# Substitutions in a minibinder against SufT

The target is the bacterial Fe-S cluster assembly protein SufT.

Target sequence: MRADREHVTFQRPVMVELVPYGTPIEIGAGMTGHITQALGGNFTLVVDGQMVRLKGSDADAIGKDAADAQQHPEPEDDDGADLHTRIYRALATCYDPEIPVNIVELGLIYACEIEPLDDGRSLVRIQMTLTAPGCGMGEVLANEVADKVLALRGVGEVKVDLVFDPPWDRYRMSEAAQLALGL

Starting binder sequence: RPGRYTREERLEILEELIEKYPEFEEMREEIREGLLRIDDIHMWILSRRIDDGMRAEAIYPFLRDTVLRYR

This is the structural model for those sequences.
Amino acid sequence: MRADREHVTFQRPVMVELVPYGTPIEIGAGMTGHITQALGGNFTLVVDGQMVRLKGSDADAIGKDAADAQQHPEPEDDDGADLHTRIYRALATCYDPEIPVNIVELGLIYACEIEPLDDGRSLVRIQMTLTAPGCGMGEVLANEVADKVLALRGVGEVKVDLVFDPPWDRYRMSEAAQLALGL
Amino acid sequence: RPGRYTREERLEILEELIEKYPEFEEMREEIREGLLRIDDIHMWILSRRIDDGMRAEAIYPFLRDTVLRYR
């Protein structure tokens, strides 16, 4: 047991997702657990020996504010940068629920293509992978990516494909990310 | 830098795993072979799950899908 863990008690019933399967489950009021990370707008906790993801919008369920799930202030959408740059900033706010590294630094983004739509907005196609195949949280993460990119000004449609060829390996992580994990 | 988890460190984690989850003893040799082959990031994940006090029911799927099913 780690002495520096932040322990919480659930203050109301709340739906969370089991990690790594993405299965929704309900945690009842009075249940206890500890936070393992608070990044990218979400909390990861261990509750009754199981790892779960809690959305920041439900932070009050563990006595927290939504801001407590952010490592950094939310980046501005449009500061004059081109769309590709703005997409990658948005992607860098998405985190693996178990590994405390954003998905860009983790090397999960294999491709990002922008195509014009008839109405002047863009279609964004993203190929992304996971650190382990067969992870049900992959769909949850892909949906988070799609939602964040769709929210950018000028984006009309987003398609996110989970791909596993070539296989991910640790050398796809940035040097900074490897150092942060002690690898 | 060479991998974060040396052979000796991987074997130490094996002993910790079996000590905390005796039900995995019958798969010891298969787990050992897997732990010596998997990527350092997967060793990192396993070590963290053990330290976080996860139940055997939450450990076994990781063993099955990553450690024992090396592809």

All structures and binding effects described here are computed predictions, and none is an experimental measurement.

## p.Asp39His and p.Arg49Trp

What do p.Asp39His and p.Arg49Trp do to the starting binder?

Predicted affinity is lower, so both are dropped. Binder residue 39 shifts from the target's Arg170 to Trp168 and Asp169. Trp49 rests against the target's Met51 and Glu98, but has no polar bond to replace arginine's salt bridge with Glu98. Either change could be responsible.

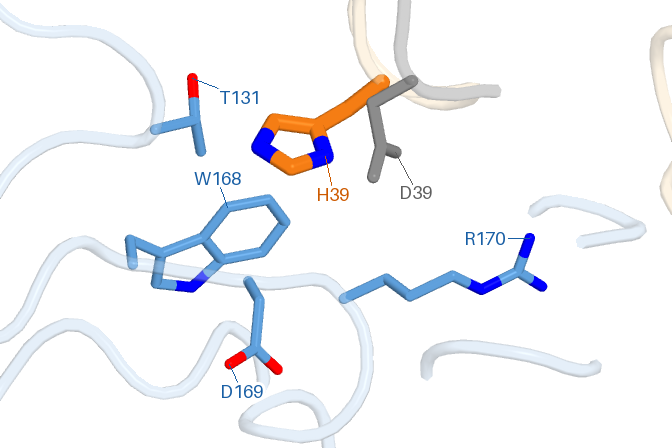
Binder p.Asp39His, with the old side chain in gray, the new in orange, and target Thr131, Trp168, Asp169 and Arg170 in blue. Each close-up shows one of several predicted models, with close polar atoms joined by dashes; some don't hold up in repeat predictions, and the text doesn't count them.

## p.Arg48Leu and p.Arg55Met

How does the starting binder respond to p.Arg48Leu with p.Arg55Met?

It is expected to be a weaker binder, and neither is kept. Leu48 replaces a like-charge encounter with the target's Arg2 by packing against it. Met55 retains a backbone hydrogen bond to target Gly49 but loses arginine's salt bridge and hydrogen bond to Asp48. Elsewhere, binder Trp44 loses contact with target Leu181. These mixed changes reveal no single cause.

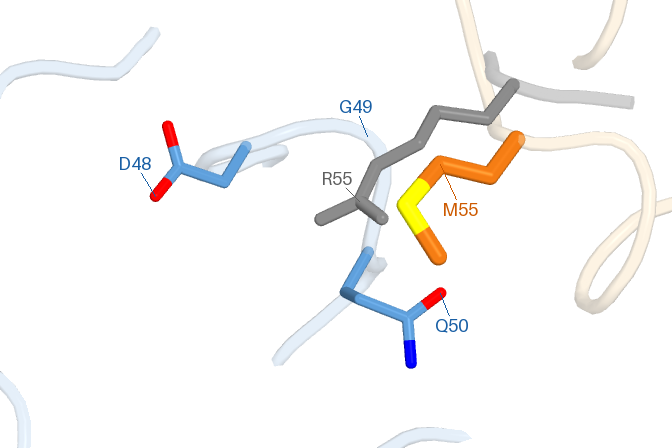
Binder p.Arg55Met beside target Asp48, Gly49 and Gln50.

## p.Asp51Leu and p.Asp52His

What follows when p.Asp51Leu and p.Asp52His remove two acidic side chains from helix 3?

Predicted affinity is about the same, and the starting design stays. Residue 51 bonds to target Arg5 through its backbone, which leucine also supplies. His52 adds a hydrogen bond to target His34 and contact with Thr36, perhaps offset by contacts lost at binder His42 and Ile45.

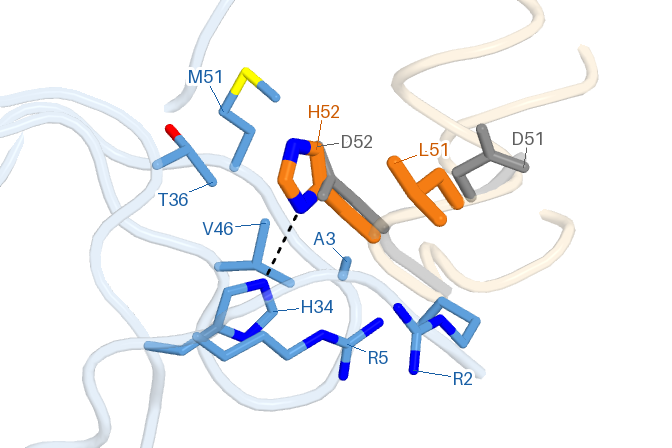
Binder p.Asp51Leu and p.Asp52His with target Arg5, His34, Thr36 and Val46.

## p.Met54Leu and p.Pro61Asn

How does p.Met54Leu, in a loop, fare with p.Pro61Asn in helix 4?

The design is a better predicted binder and becomes the best design so far. Met54 lies against the target's Met51, whereas Leu54 also reaches Val46 and Gln50. Asn61 meets target Tyr21, as proline does. Branched leucine may fit its largely nonpolar patch better, although neither substitution is tested alone.

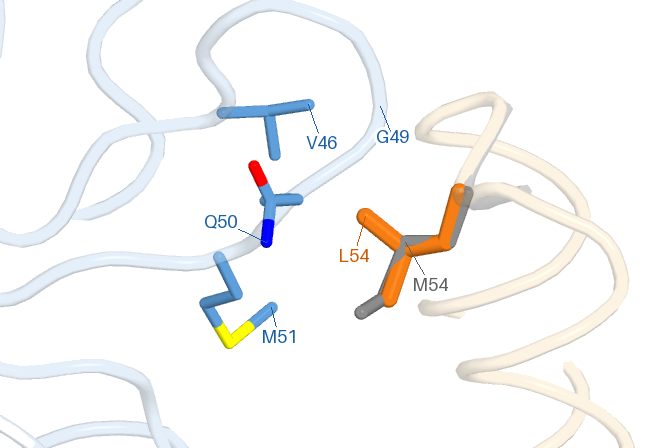
Binder p.Met54Leu among target Val46, Gly49, Gln50 and Met51.

## p.Ile41Val and p.Leu54Asp

What happens when p.Ile41Val and p.Leu54Asp are made in this new design?

Predicted affinity is far lower, and both are discarded. In helix 3, the shorter Val41 keeps target Trp168 but loses Ile99 and Leu183. Asp54 gives up leucine's packing and only grazes target Val46 and Gly49. A carboxylate is costly to strip of water, so it probably suits this patch poorly.

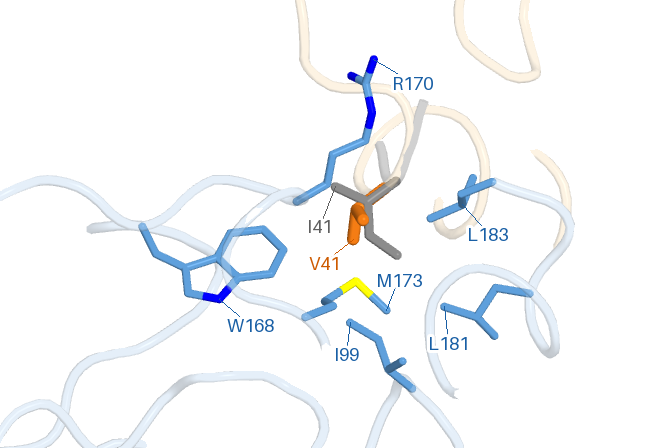
Binder p.Ile41Val near target Ile99, Trp168 and Leu183.

## p.Asp52Glu and p.Leu54Ala

How does p.Asp52Glu with p.Leu54Ala compare with the best design so far?

It is expected to be a much weaker binder and is set aside. Glu52 trades target Arg2 and Val46 for a salt bridge to Arg5, a hydrogen bond to His34 and contact with Thr36. Ala54 loses leucine's packing on target Val46, Gln50 and Met51. Two large drops now share the removal of Leu54, suggesting that its nonpolar bulk matters.

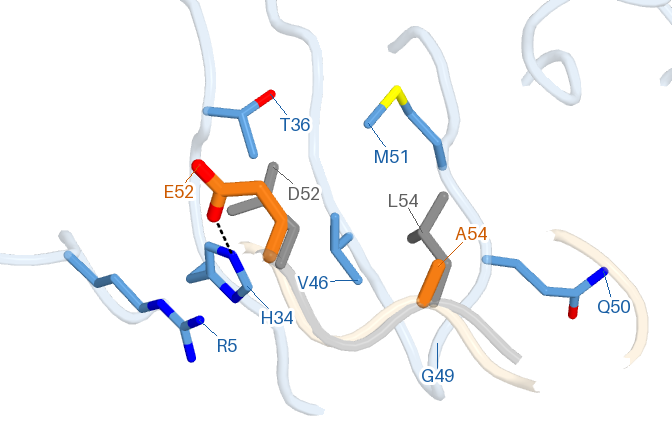
Binder p.Asp52Glu and p.Leu54Ala with target Arg5, His34, Thr36, Val46 and Met51.

## p.Asp39Glu and p.Arg55His

What is the effect of the loop substitutions p.Asp39Glu and p.Arg55His?

The pair is computed to be roughly neutral and is not adopted. Glu39 only brushes target Arg170, which aspartate lies against. His55 loses the bonds to target Asp48 and Gln50 but preserves the backbone bond to Gly49. The Asp48 salt bridge appears dispensable, though new contacts from binder Tyr5 and His42 may compensate.

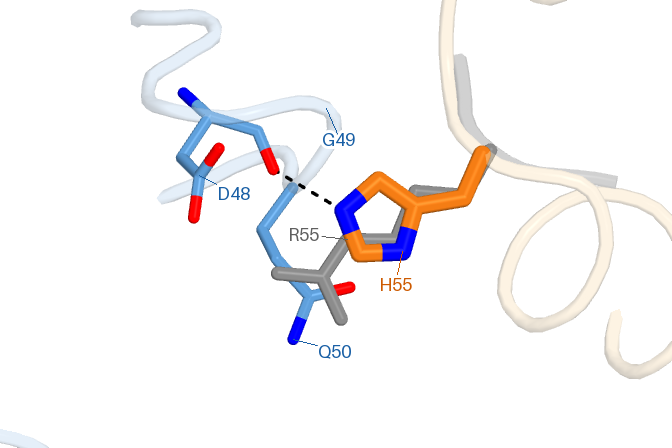
Binder p.Arg55His next to target Asp48, Gly49 and Gln50.

## p.Arg49Tyr and p.Asp51Glu

Where do p.Arg49Tyr and p.Asp51Glu, both in helix 3, take predicted affinity?

It hardly moves, and the best design so far stands. Tyr49 exchanges the salt bridge with target Glu98 for a hydrogen bond and packs against Glu98 and Met51, plausibly a fair trade. Glu51 loses the backbone bond to target Arg5 and finds no lasting partner.

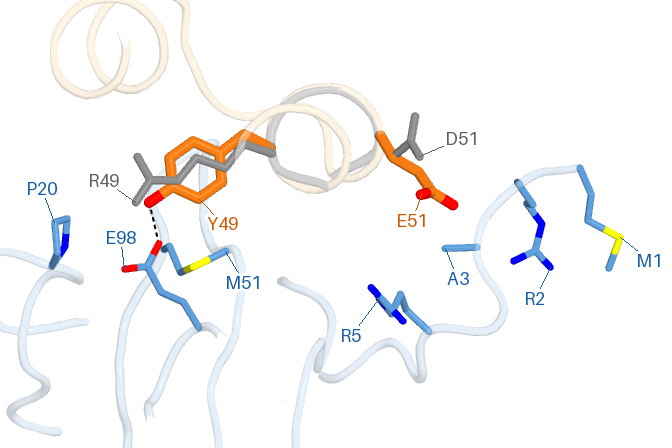
Binder p.Arg49Tyr and p.Asp51Glu near target Arg5, Met51 and Glu98.

## p.Arg64Lys and p.Asp65His

What comes of p.Arg64Lys and p.Asp65His in helix 4?

The design is a comparable predicted binder and is not carried forward. Arg64's glancing contact and Asp65's hydrogen bond, both with target Tyr21, disappear without replacement. These contacts seem to contribute little in this setting.

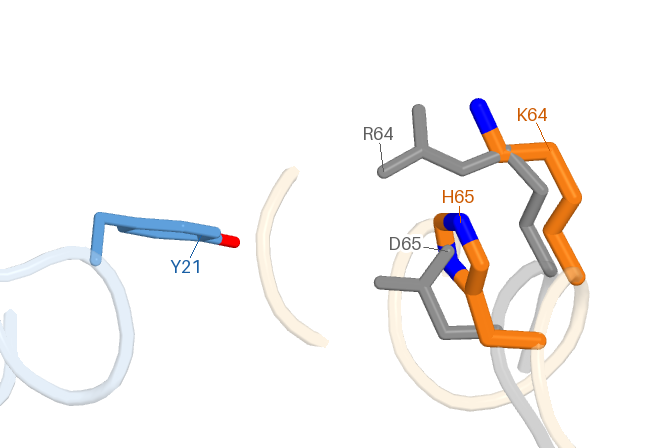
Binder p.Arg64Lys and p.Asp65His with target Tyr21.

## p.Ile41Val and p.Ile45Val

What if p.Ile41Val and p.Ile45Val shorten two nonpolar side chains in helix 3?

Predicted affinity is essentially unchanged, and both isoleucines stay. Val41 again loses target Ile99 and Leu183, while keeping Trp168 and adding Arg170. Val45 retains target Ile99 and adds Glu98. This tolerance points to p.Leu54Asp as the likelier cause of the earlier large drop involving Val41.

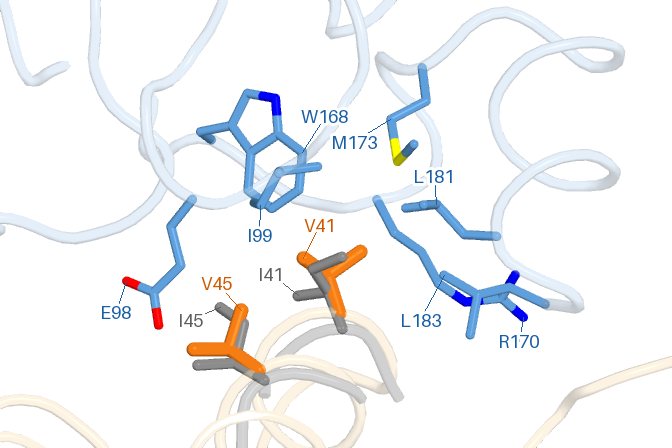
Binder p.Ile41Val and p.Ile45Val among target Glu98, Ile99, Trp168 and Arg170.

## p.Asp51Glu and p.Ala58Ser

How does p.Asp51Glu fare when paired with p.Ala58Ser?

The combination is computed to be about neutral, so neither is retained. This time Glu51 keeps the backbone bond to target Arg5 and gains a salt bridge with Arg2. Residue 58, in helix 4, has no persistent contact before or after. An extra salt bridge evidently need not raise predicted affinity.

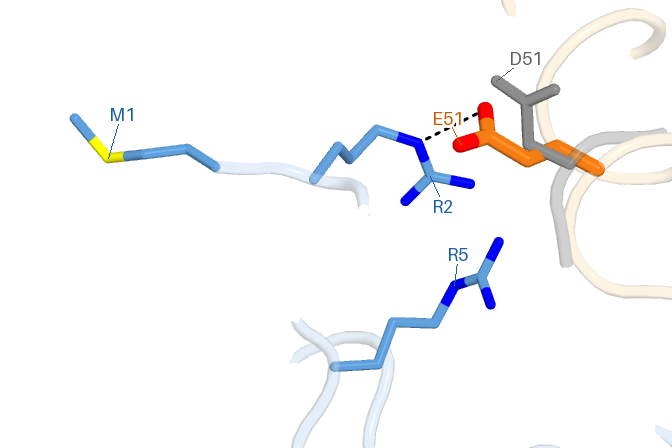
Binder p.Asp51Glu beside target Met1, Arg2 and Arg5.

## p.Arg49His and p.Arg69Pro

What results from replacing two arginines through p.Arg49His and p.Arg69Pro?

Predicted affinity is higher, making this the best design so far. His49 replaces the salt bridge to target Glu98 with a hydrogen bond and adds packing against Met51. A compact polar ring may suit this mixed surface, but tyrosine makes similar contacts without a gain. Pro69, late in helix 4, loses a faint contact with target Pro133 and could contribute in ways the contacts do not show.

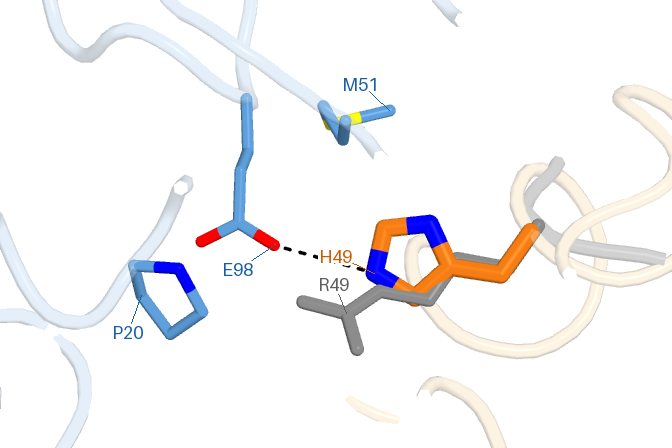
Binder p.Arg49His with target Pro20, Met51 and Glu98.

## p.Arg48Lys and p.Arg55Ser

With His49 and Pro69 in place, what do p.Arg48Lys and p.Arg55Ser do?

The design is expected to be a stronger binder, and both are carried forward. Lys48, like arginine here, only skims target Thr36. Ser55 gives up target Asp48 and Gln50, but keeps the backbone pairing with Gly49 and adds a further hydrogen bond to that residue's backbone. A small hydroxyl side chain may suit this loop, though Lys48 could share the credit.

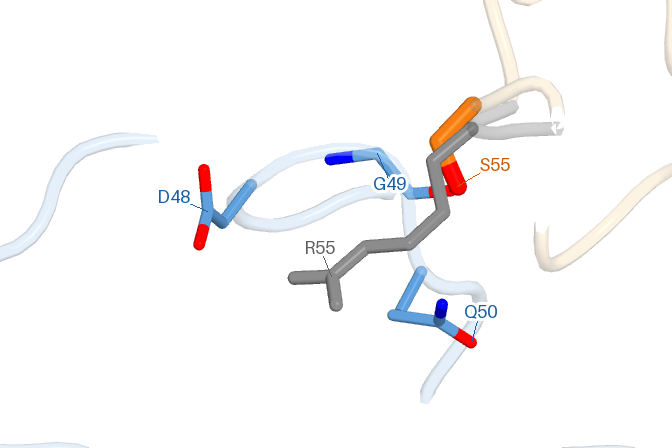
Binder p.Arg55Ser alongside target Asp48, Gly49 and Gln50.

## p.Ile41Leu and p.Glu57Thr

How do p.Ile41Leu and p.Glu57Thr affect the best design so far?

Predicted affinity stays about level, and neither is taken up. Leu41 keeps target Ile99 and Trp168 and adds Thr131 and Leu183, while Thr57 loses a marginal contact with target Gln50. Position 41 appears to accept several branched nonpolar side chains.

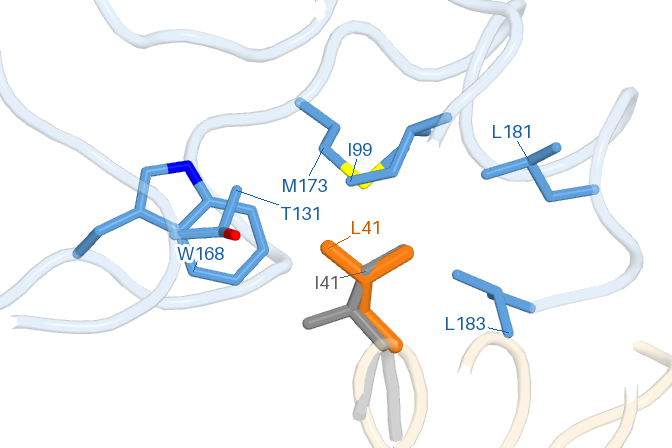
Binder p.Ile41Leu among target Ile99, Thr131, Trp168 and Leu183.

## p.Glu57Arg and p.Ala58Leu

What do the neighboring helix 4 substitutions p.Glu57Arg and p.Ala58Leu produce?

They are computed to be strongly unfavorable and are dropped. Both original residues lightly touch target Gln50. Arg57 makes no stable contact, while Leu58 packs against Gln50. Binder Ser55 loses its extra hydrogen bond to target Gly49, and the bond to target Tyr21 passes from binder Asp65 to Asn61. Leucine's bulk may displace the adjacent loop, but the charge reversal could also matter.

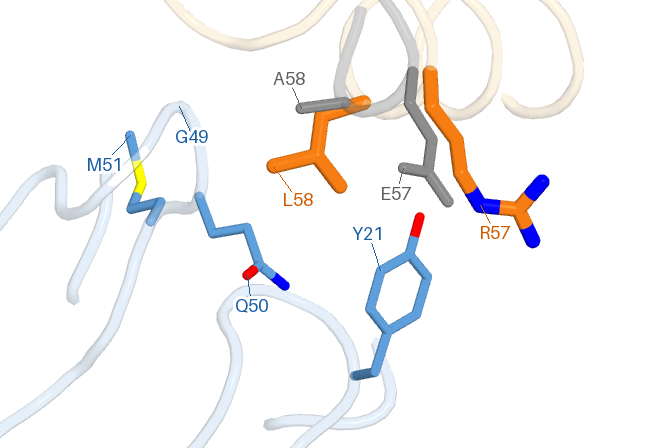
Binder p.Glu57Arg and p.Ala58Leu near target Tyr21, Gly49, Gln50 and Met51.

## The final design and what SufT wants from a binder

The best design overall carries p.Arg48Lys, p.Arg49His, p.Met54Leu, p.Arg55Ser, p.Pro61Asn and p.Arg69Pro. It is a far better predicted binder than the start, with a confidently modelled interface.

Final binder sequence: RPGRYTREERLEILEELIEKYPEFEEMREEIREGLLRIDDIHMWILSKHIDDGLSAEAIYNFLRDTVLPYR

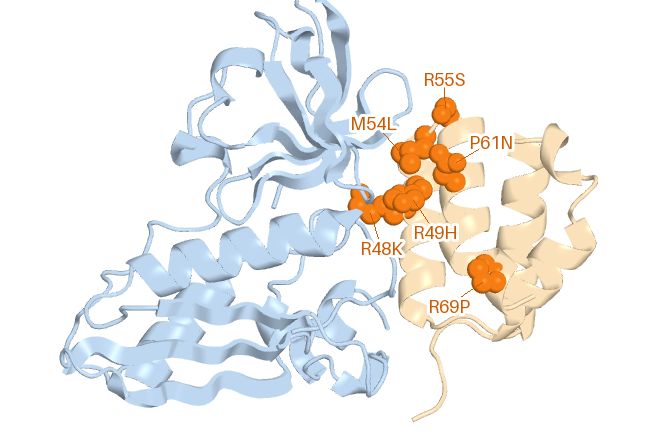
The final complex, with the target in pale blue, the binder in pale orange and the substituted side chains as orange spheres.

The predictions favor nonpolar packing in two areas. Binder Ile41, Trp44 and Ile45 gather around target Ile99, with Ile41 also reaching Trp168 and Trp44 reaching Pro100, Leu181 and Leu183. Valine or leucine appears tolerable at 41, as does valine at 45. Position 54 looks more demanding, with leucine favored against target Val46 and Met51.

Around these areas, the favored designs use compact polar residues: histidine at 49 to meet target Glu98 and Met51, and serine at 55 to bond to the backbone of target Gly49. In the final model, binder Asp39 and Asp40 also pair with target Arg170, and helix 4 contacts target Tyr21.

The predictions argue against aspartate or alanine at 54, and against combining arginine at 57 with leucine at 58. The pairs His39 with Trp49 and Leu48 with Met55 are also disfavored, while extra polar contacts at 51 and 52 bring no evident gain. Because the substitutions come in pairs, each single-position preference remains an inference.